# Mutating a nanobody against a DUF6916 protein

The target is a DUF6916 domain-containing protein from Rhodobacterales.

Target sequence: MDQDFTISDFQPQLKSPFSLVLGEEELALDLVEVTPKGQGARDGGAFALLWEGPLDPILDQGVYAMKSKALGQFEVFIVPVGQVDDVTQYEAVFT

Starting nanobody, numbered sequentially along the chain: QVQLVESGGGLVQAGDSLRLSCAASGLTSNVLAMGWFRQAPGREREFVASIIVVLDTTYGTDSVKGRFAISRDNAKNTMYLQMNSLKPEDTAVYYCAAYEYDSSGRLYEYWGQGTQVTVSS

Predicted complex (target, then binder):
Amino acid sequence: MDQDFTISDFQPQLKSPFSLVLGEEELALDLVEVTPKGQGARDGGAFALLWEGPLDPILDQGVYAMKSKALGQFEVFIVPVGQVDDVTQYEAVFT
Amino acid sequence: QVQLVESGGGLVQAGDSLRLSCAASGLTSNVLAMGWFRQAPGREREFVASIIVVLDTTYGTDSVKGRFAISRDNAKNTMYLQMNSLKPEDTAVYYCAAYEYDSSGRLYEYWGQGTQVTVSS
Repeated sequence: MDQDFTISDFQPQLKSPFSLVLGEEELALDLVEVTPKGQGARDGGAFALLWEGPLDPILDQGVYAMKSKALGQFEVFIVPVGQVDDVTQYEAVFT
Repeated sequence: QVQLVESGGGLVQAGDSLRLSCAASGLTSNVLAMGWFRQAPGREREFVASIIVVLDTTYGTDSVKGRFAISRDNAKNTMYLQMNSLKPEDTAVYYCAAYEYDSSGRLYEYWGQGTQVTVSS
């Protein structure tokens, strides 16, 4: 998909609506954290995104289609990293 | 050609330990993550544990936390799953997966052939 994303594409999208496309359904996720992660092959370096979603369903690790108004639709690899309070947290890393 | 080869499965008793290995070849230096999934008869494949390579961070599903530990030997390009206190519910074919970006930033997902783990009560 669009492989030229940088951390600067996501920083303005903090607290903006995102959704994962799950067949006929969508799952709303909130981008809550954008963190640089040093060097990588990607221009601008590697970075991590932290998302919050509902307690149910909990998505398995995998590649999903994600979309937002600002960035359109793209593929993302996400990992469920825990549940805190009333949200499930997911992390995506772009390397 | 990317190849993932699992080993270390077998038949054990409840309470025993096993260590699974996933030997990887053909992956680039831009490996994003590696992980373990399992599939029991009549069930859908489920996530077990993963390591995000650049973060050196591991994650595991709630049902295996405290019992299974994932690790990676960078020099050998091998991932391990240490499985302790095994239960009959852990019986499944265990699959290794790897994720990487190519030089164009396209995301790829690779799978091994699986190794059988059977835990008798």

Every structure and outcome here is a computed prediction, and none comes from an experiment.

## Leu32→Ser

What happens when serine replaces the binder's Leu32, a CDR1 residue resting against the target's Phe77 and Val93? The mutation is predicted to be severely damaging, with no reliable binding pose. Small, polar serine probably cannot cover these hydrophobic strand residues as leucine does. The starting sequence remains the template, the best design so far, on which the next is built.

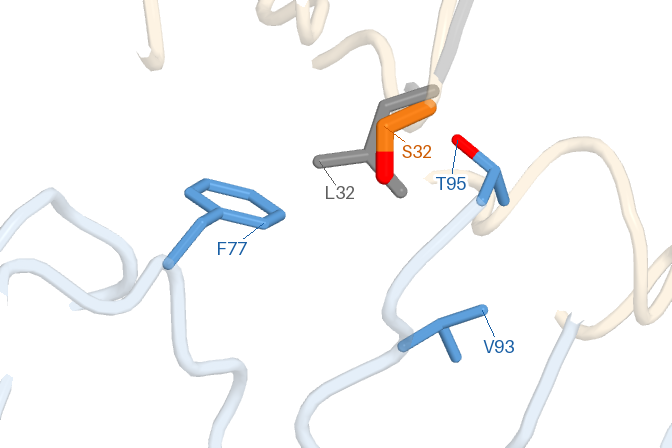
Leu32→Ser beside target Phe77, Val93 and Thr95, with the old side chain gray, the new one orange and target residues blue. These views use one predicted model apiece and draw its polar contacts as dashes; the text counts only contacts that most of the models share.

## Leu107→Pro and Tyr108→Lys

In CDR3, Leu107 lies against the target's Val63, Val76 and Phe77, while Tyr108 has no lasting contact. How do proline and lysine fare in their places? The pair is predicted to be advantageous, and both enter the template.

Pro107 touches Val63, Glu75 and Val76, and Lys108 stays clear of the target. The binder also gains hydrogen bonds from Tyr101 to the Val93 backbone and from Ser104 to Asp2. Proline's ring may hold the loop in a helpful shape, though neither mutation is tested alone.

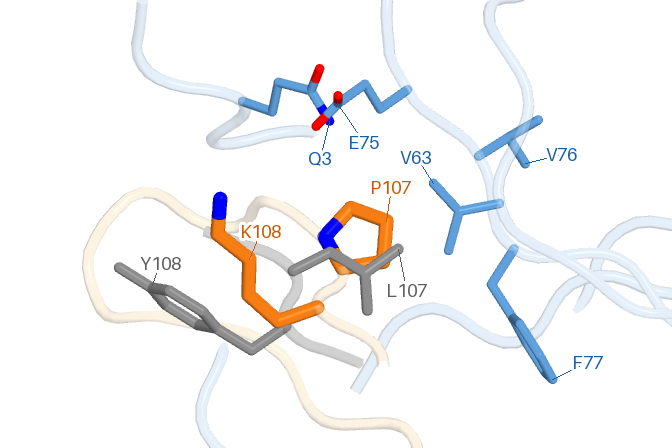
Leu107→Pro and Tyr108→Lys, with target Val63, Glu75, Val76 and Phe77.

## Tyr99→Phe and Arg106→Lys

Are two conservative CDR3 swaps interchangeable with the originals? Tyr99 hydrogen-bonds to the target's Gln61 and presses against Val63 and Phe77. Arg106 bonds to the Met1 backbone, touches Gln3 and forms a salt bridge with Glu75.

Together the swaps are predicted to be highly damaging. Phe99 keeps only Phe77, Lys106 keeps only Gln3, and Ser104 loses its bond to Asp2. The missing tyrosine hydroxyl and arginine's branched, charged tip could each account for the decline.

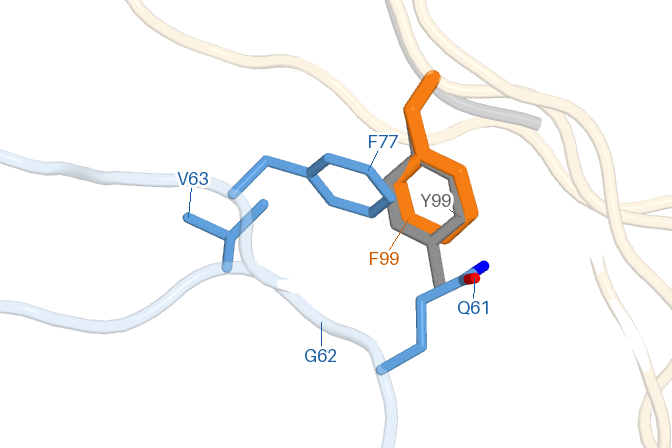
Tyr99→Phe near target Gln61, Val63 and Phe77.

## Gly105→Asn

Gly105 in CDR3 only grazes the target's Gln3 and Arg42. What does an asparagine do here? Prediction finds it advantageous, and it joins the template. Asn105 hydrogen-bonds to Asp4 and leans on Arg42, so its amide seems well suited to a polar patch that glycine leaves mostly unused.

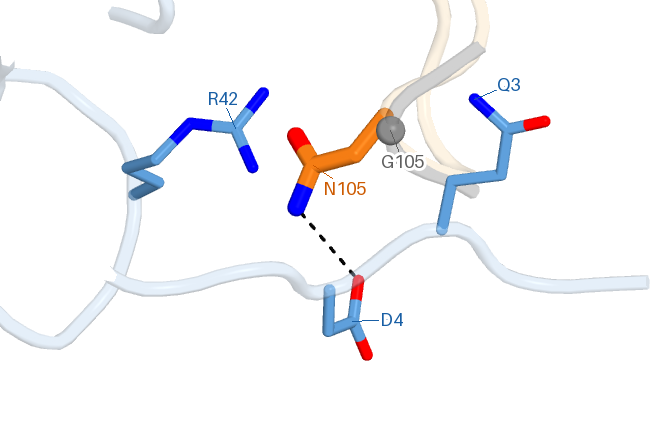
Gly105→Asn among target Gln3, Asp4 and Arg42.

## Val53→Leu and Pro107→Ile

How does the binder take leucine at Val53, a CDR2 position without a stable contact, along with isoleucine at Pro107, which meets the target's Val63, Glu75 and Val76? This design is predicted to be damaging, so the template stands.

Leu53 still finds no partner. Ile107 keeps proline's contacts and adds Phe77, but Ser104 lets go of the target's Asp2 and Gln3. Extra local packing may come at the expense of loop shape, although Leu53 could also contribute.

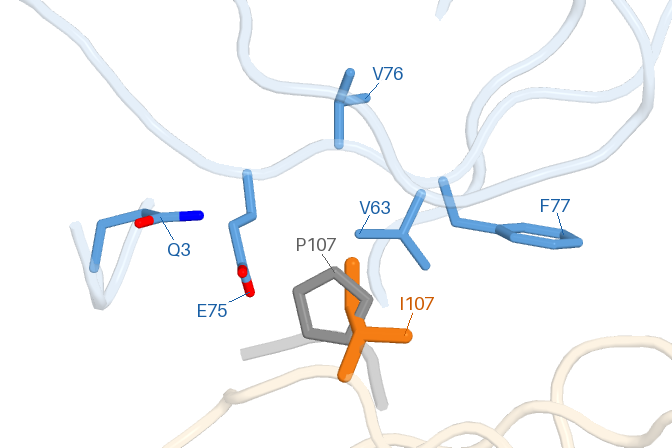
Pro107→Ile with target Val63, Glu75, Val76 and Phe77.

## Tyr59→Gln and Pro107→Lys

What if glutamine replaces Tyr59, which sits in CDR2 against the target's Pro80, and lysine replaces Pro107 beside Val63, Glu75 and Val76? The predicted effect is severely damaging: no dependable pose emerges, and the design is dropped. Both mutations trade a ring for a flexible polar chain next to nonpolar surface, which may outweigh any attraction between lysine and Glu75.

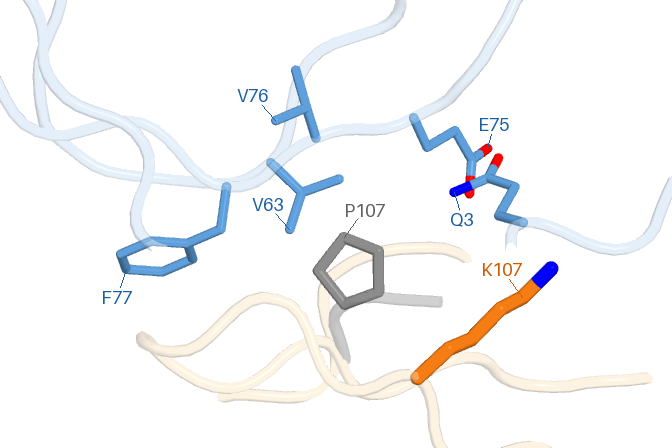
Pro107→Lys near target Val63, Glu75 and Val76.

## Ser50→Gly and Asn105→Thr

Ser50 in CDR2 hydrogen-bonds to the target's Gln61, while Asn105 bonds to Asp4 and touches Arg42. How do glycine and threonine compare? They are predicted to be highly damaging, leaving the binder's placement uncertain, and neither is kept. Glycine has no hydroxyl for Gln61, and the shorter threonine may miss Asp4. Either could be responsible.

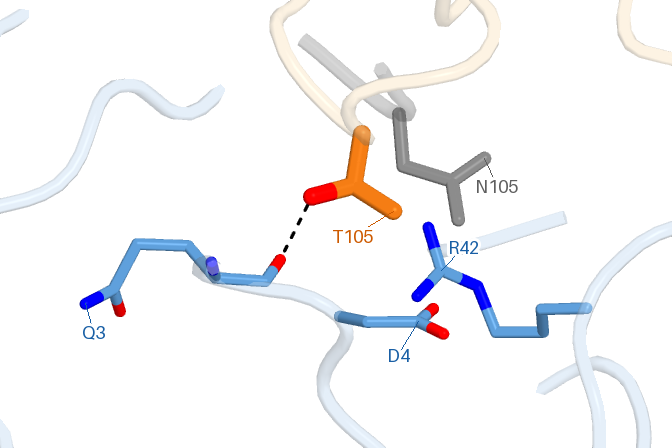
Asn105→Thr beside target Gln3, Asp4 and Arg42.

## Pro107→Glu

What does glutamate alone do in place of Pro107, next to the target's Val63, Glu75 and Val76? It is predicted to be severely damaging and is discarded. No convincing pose remains to inspect, but a negative charge is probably unwelcome beside valines and another glutamate, and the loop also loses proline's rigidity.

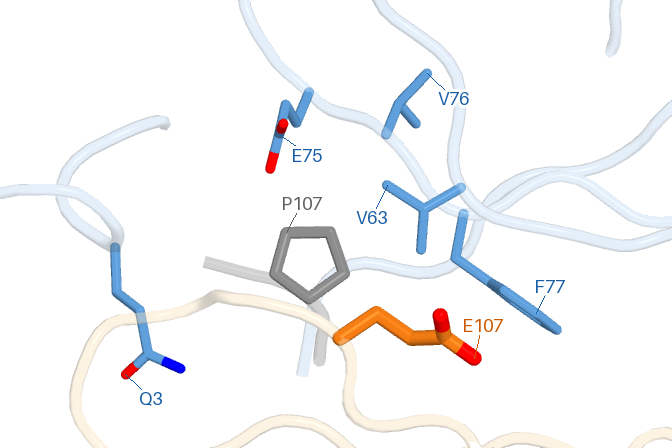
Pro107→Glu with target Val63, Glu75 and Val76.

## Ser29→Phe and Glu100→Gln

Neither Ser29 in CDR1 nor Glu100 in CDR3 makes steady contact with the target. Does changing them to phenylalanine and glutamine matter? The combination is predicted to be advantageous and becomes the new template.

Phe29 reaches the target's Ala41, while Gln100 remains out of contact. The binder's Tyr59 gains a hydrogen bond to the Gln61 backbone, and Val54 parts from Thr95. The added nonpolar contact may help, as may removing a negative charge near an acidic target, but the effects cannot be separated.

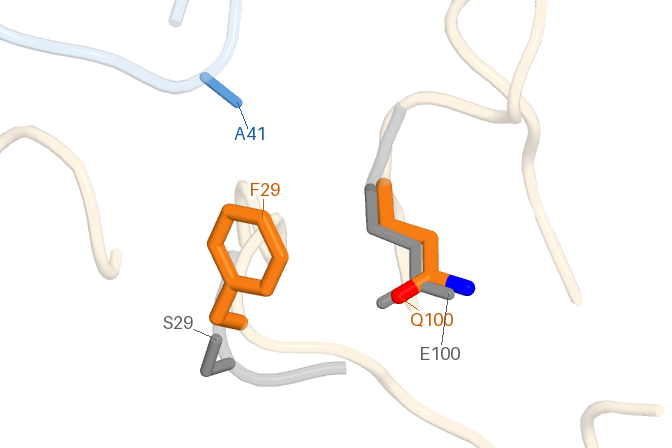
Ser29→Phe and Glu100→Gln, with target Ala41.

## Ile52→Glu

Ile52 in CDR2 rests on the target's Val79. How does glutamate fare there? The prediction is that it is damaging, so isoleucine stays. Glu52 touches Val93 instead, and although the binder picks up contacts elsewhere, including Lys37 and Val81 on the target, a carboxylate is probably a poor match for this valine-rich surface.

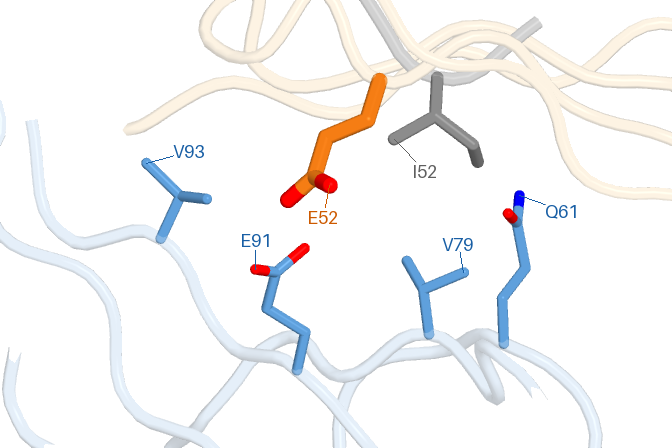
Ile52→Glu near target Val79, Glu91 and Val93.

## Leu55→Ile and Arg106→Thr

Leu55 in CDR2 lies against the target's Glu91 and Val93, and Arg106 engages Met1, Gln3 and Glu75. What follows when they become isoleucine and threonine? The pair is predicted to be damaging and is set aside.

Ile55 only brushes leucine's partners, and Thr106 touches just Glu75, without a salt bridge. Lost reach may matter at both sites. Yet length and charge alone seem insufficient at 106, since lysine also lost the bridge.

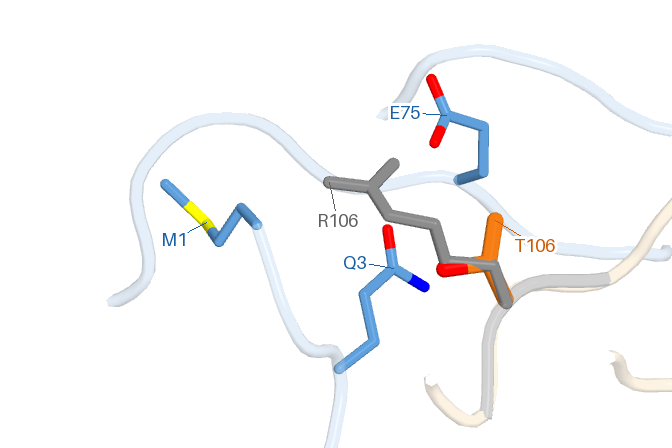
Arg106→Thr beside target Met1, Gln3 and Glu75.

## Leu32→Pro

What does proline do in place of Leu32, which now leans on the target's Phe77? A strongly damaging effect is predicted, and the template keeps leucine. Pro32 leaves Phe77 and merely skims Val93 and Thr95, while the binder's Tyr59 slips off Val79. Like serine, proline probably lacks the reach to cover Phe77, and it may also distort CDR1.

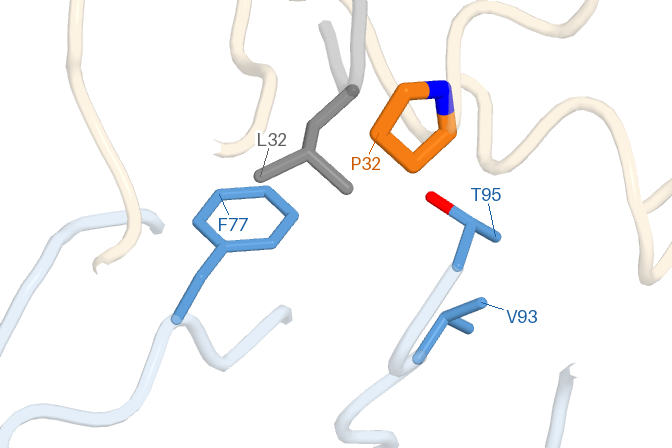
Leu32→Pro with target Phe77, Val93 and Thr95.

## Ser104→Val and Pro107→Ala

Ser104 hydrogen-bonds to the target's Asp2 and pairs backbone to backbone with Gln3, while Pro107 sits on Val63, Glu75 and Val76. How does CDR3 respond to valine and alanine? The design is predicted to be highly damaging and goes no further.

Val104 touches Asp2 but makes neither bond, Ala107 retains only Val63, and the binder's Arg106 stops nestling against Met1 and Gln3. Losing the hydroxyl, the ring or both likely loosens the loop's hold on the target's N-terminus.

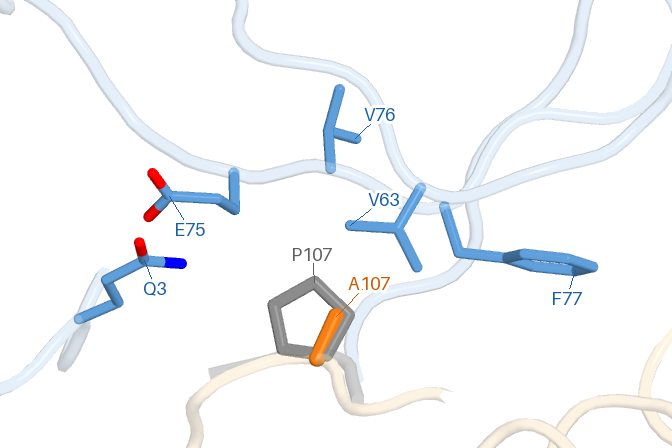
Pro107→Ala near target Val63, Glu75 and Val76.

## Leu55→Pro and Tyr101→Trp

What comes of proline at Leu55, which touches the target's Glu91 and Val93, plus tryptophan at Tyr101, which bonds to the Val93 backbone and rests on Phe94? These mutations are predicted to be strongly damaging, leaving the template unchanged.

Pro55 has no lasting contact, and the binder's Ile52 and Val54 leave Val79 and Val93, respectively. Trp101 keeps Phe94 but bonds to Thr95 instead. A reshaped CDR2, the lost backbone bond or both may be the cause.

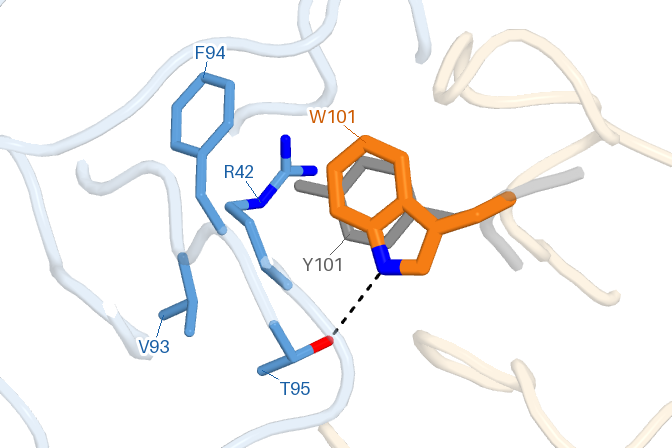
Tyr101→Trp with target Val93, Phe94 and Thr95.

## Ile52→Phe and Pro107→Leu

How do larger hydrophobic residues fare, with phenylalanine for Ile52, on the target's Val79, and leucine for Pro107, on Val63, Glu75 and Val76? They are predicted to be severely damaging, and neither carries forward.

Phe52 spans Phe77, Val79 and Val93, and Leu107 meets Val63 and Phe77. However, the whole binder shifts, pulling Val54 off the target's Val93 and Leu55 off Glu91. The aromatic ring may crowd the interface, but the return to leucine at 107 could also be costly.

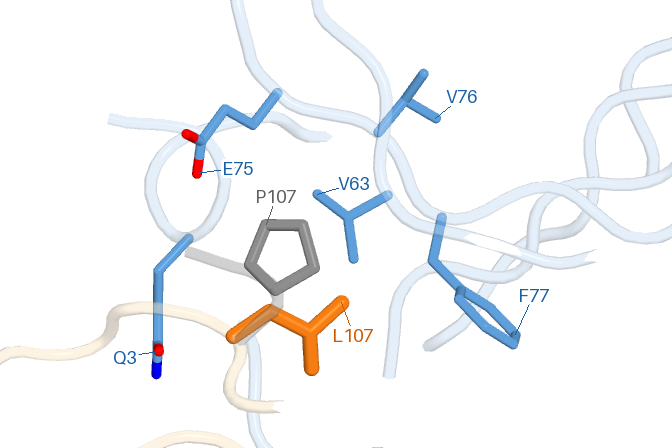
Pro107→Leu near target Val63, Glu75, Val76 and Phe77.

## Ile52→Leu

Does it matter whether isoleucine or leucine at position 52 faces the target's Val79? The swap is predicted to be tolerated, with essentially no change, and the template retains isoleucine. Leu52 keeps the Val79 contact, suggesting that an aliphatic side chain of this size is enough. The binder's Tyr59 loses its bond to the Gln61 backbone, so that bond looks dispensable.

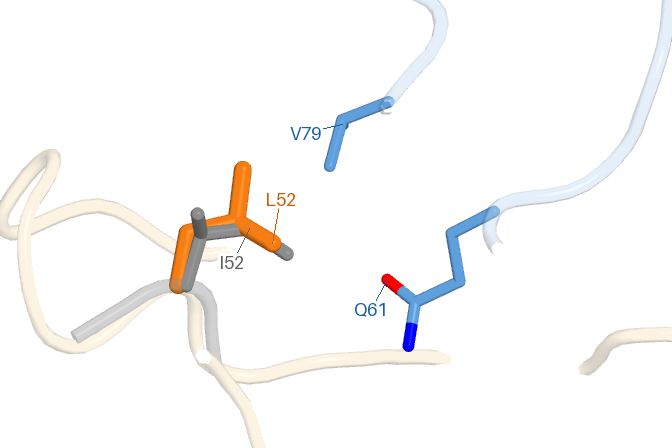
Ile52→Leu beside target Gln61 and Val79.

## The resulting nanobody

The best design overall carries Ser29→Phe, Glu100→Gln, Gly105→Asn, Leu107→Pro and Tyr108→Lys. It is predicted to bind far better than the starting nanobody, with a confidently modelled interface.

Final sequence: QVQLVESGGGLVQAGDSLRLSCAASGLTFNVLAMGWFRQAPGREREFVASIIVVLDTTYGTDSVKGRFAISRDNAKNTMYLQMNSLKPEDTAVYYCAAYQYDSSNRPKEYWGQGTQVTVSS

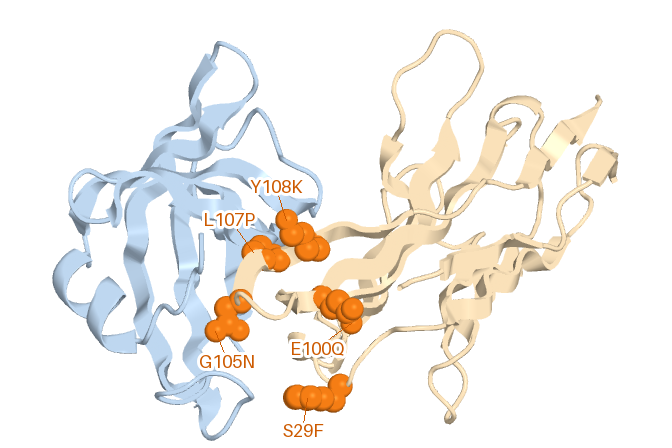
The final complex, with the target pale blue, the binder pale orange and mutated side chains as orange spheres.

## What this target wants

On the target's strands, the predictions favor medium-sized hydrophobic side chains: binder Leu32 on Phe77, isoleucine or leucine at 52 on Val79, and Leu55 on Glu91 and Val93. Tyrosines at 59, 99 and 101 extend this coverage, while Ser50 bonds to Gln61 and Phe29 reaches Ala41.

Around the target's N-terminus, they favor a polar CDR3: Ser104 for Asp2 and Gln3, Asn105 for Asp4, and Arg106 for Met1 and Glu75. Proline at 107 appears to support that arrangement.

The clearest things the predictions advise against are serine or proline at 32 and glutamate at 52 or 107. Evidence on most other positions comes from paired mutations and is less certain, but it argues against removing CDR3's hydrogen-bonding groups or adding bulk that displaces neighboring contacts.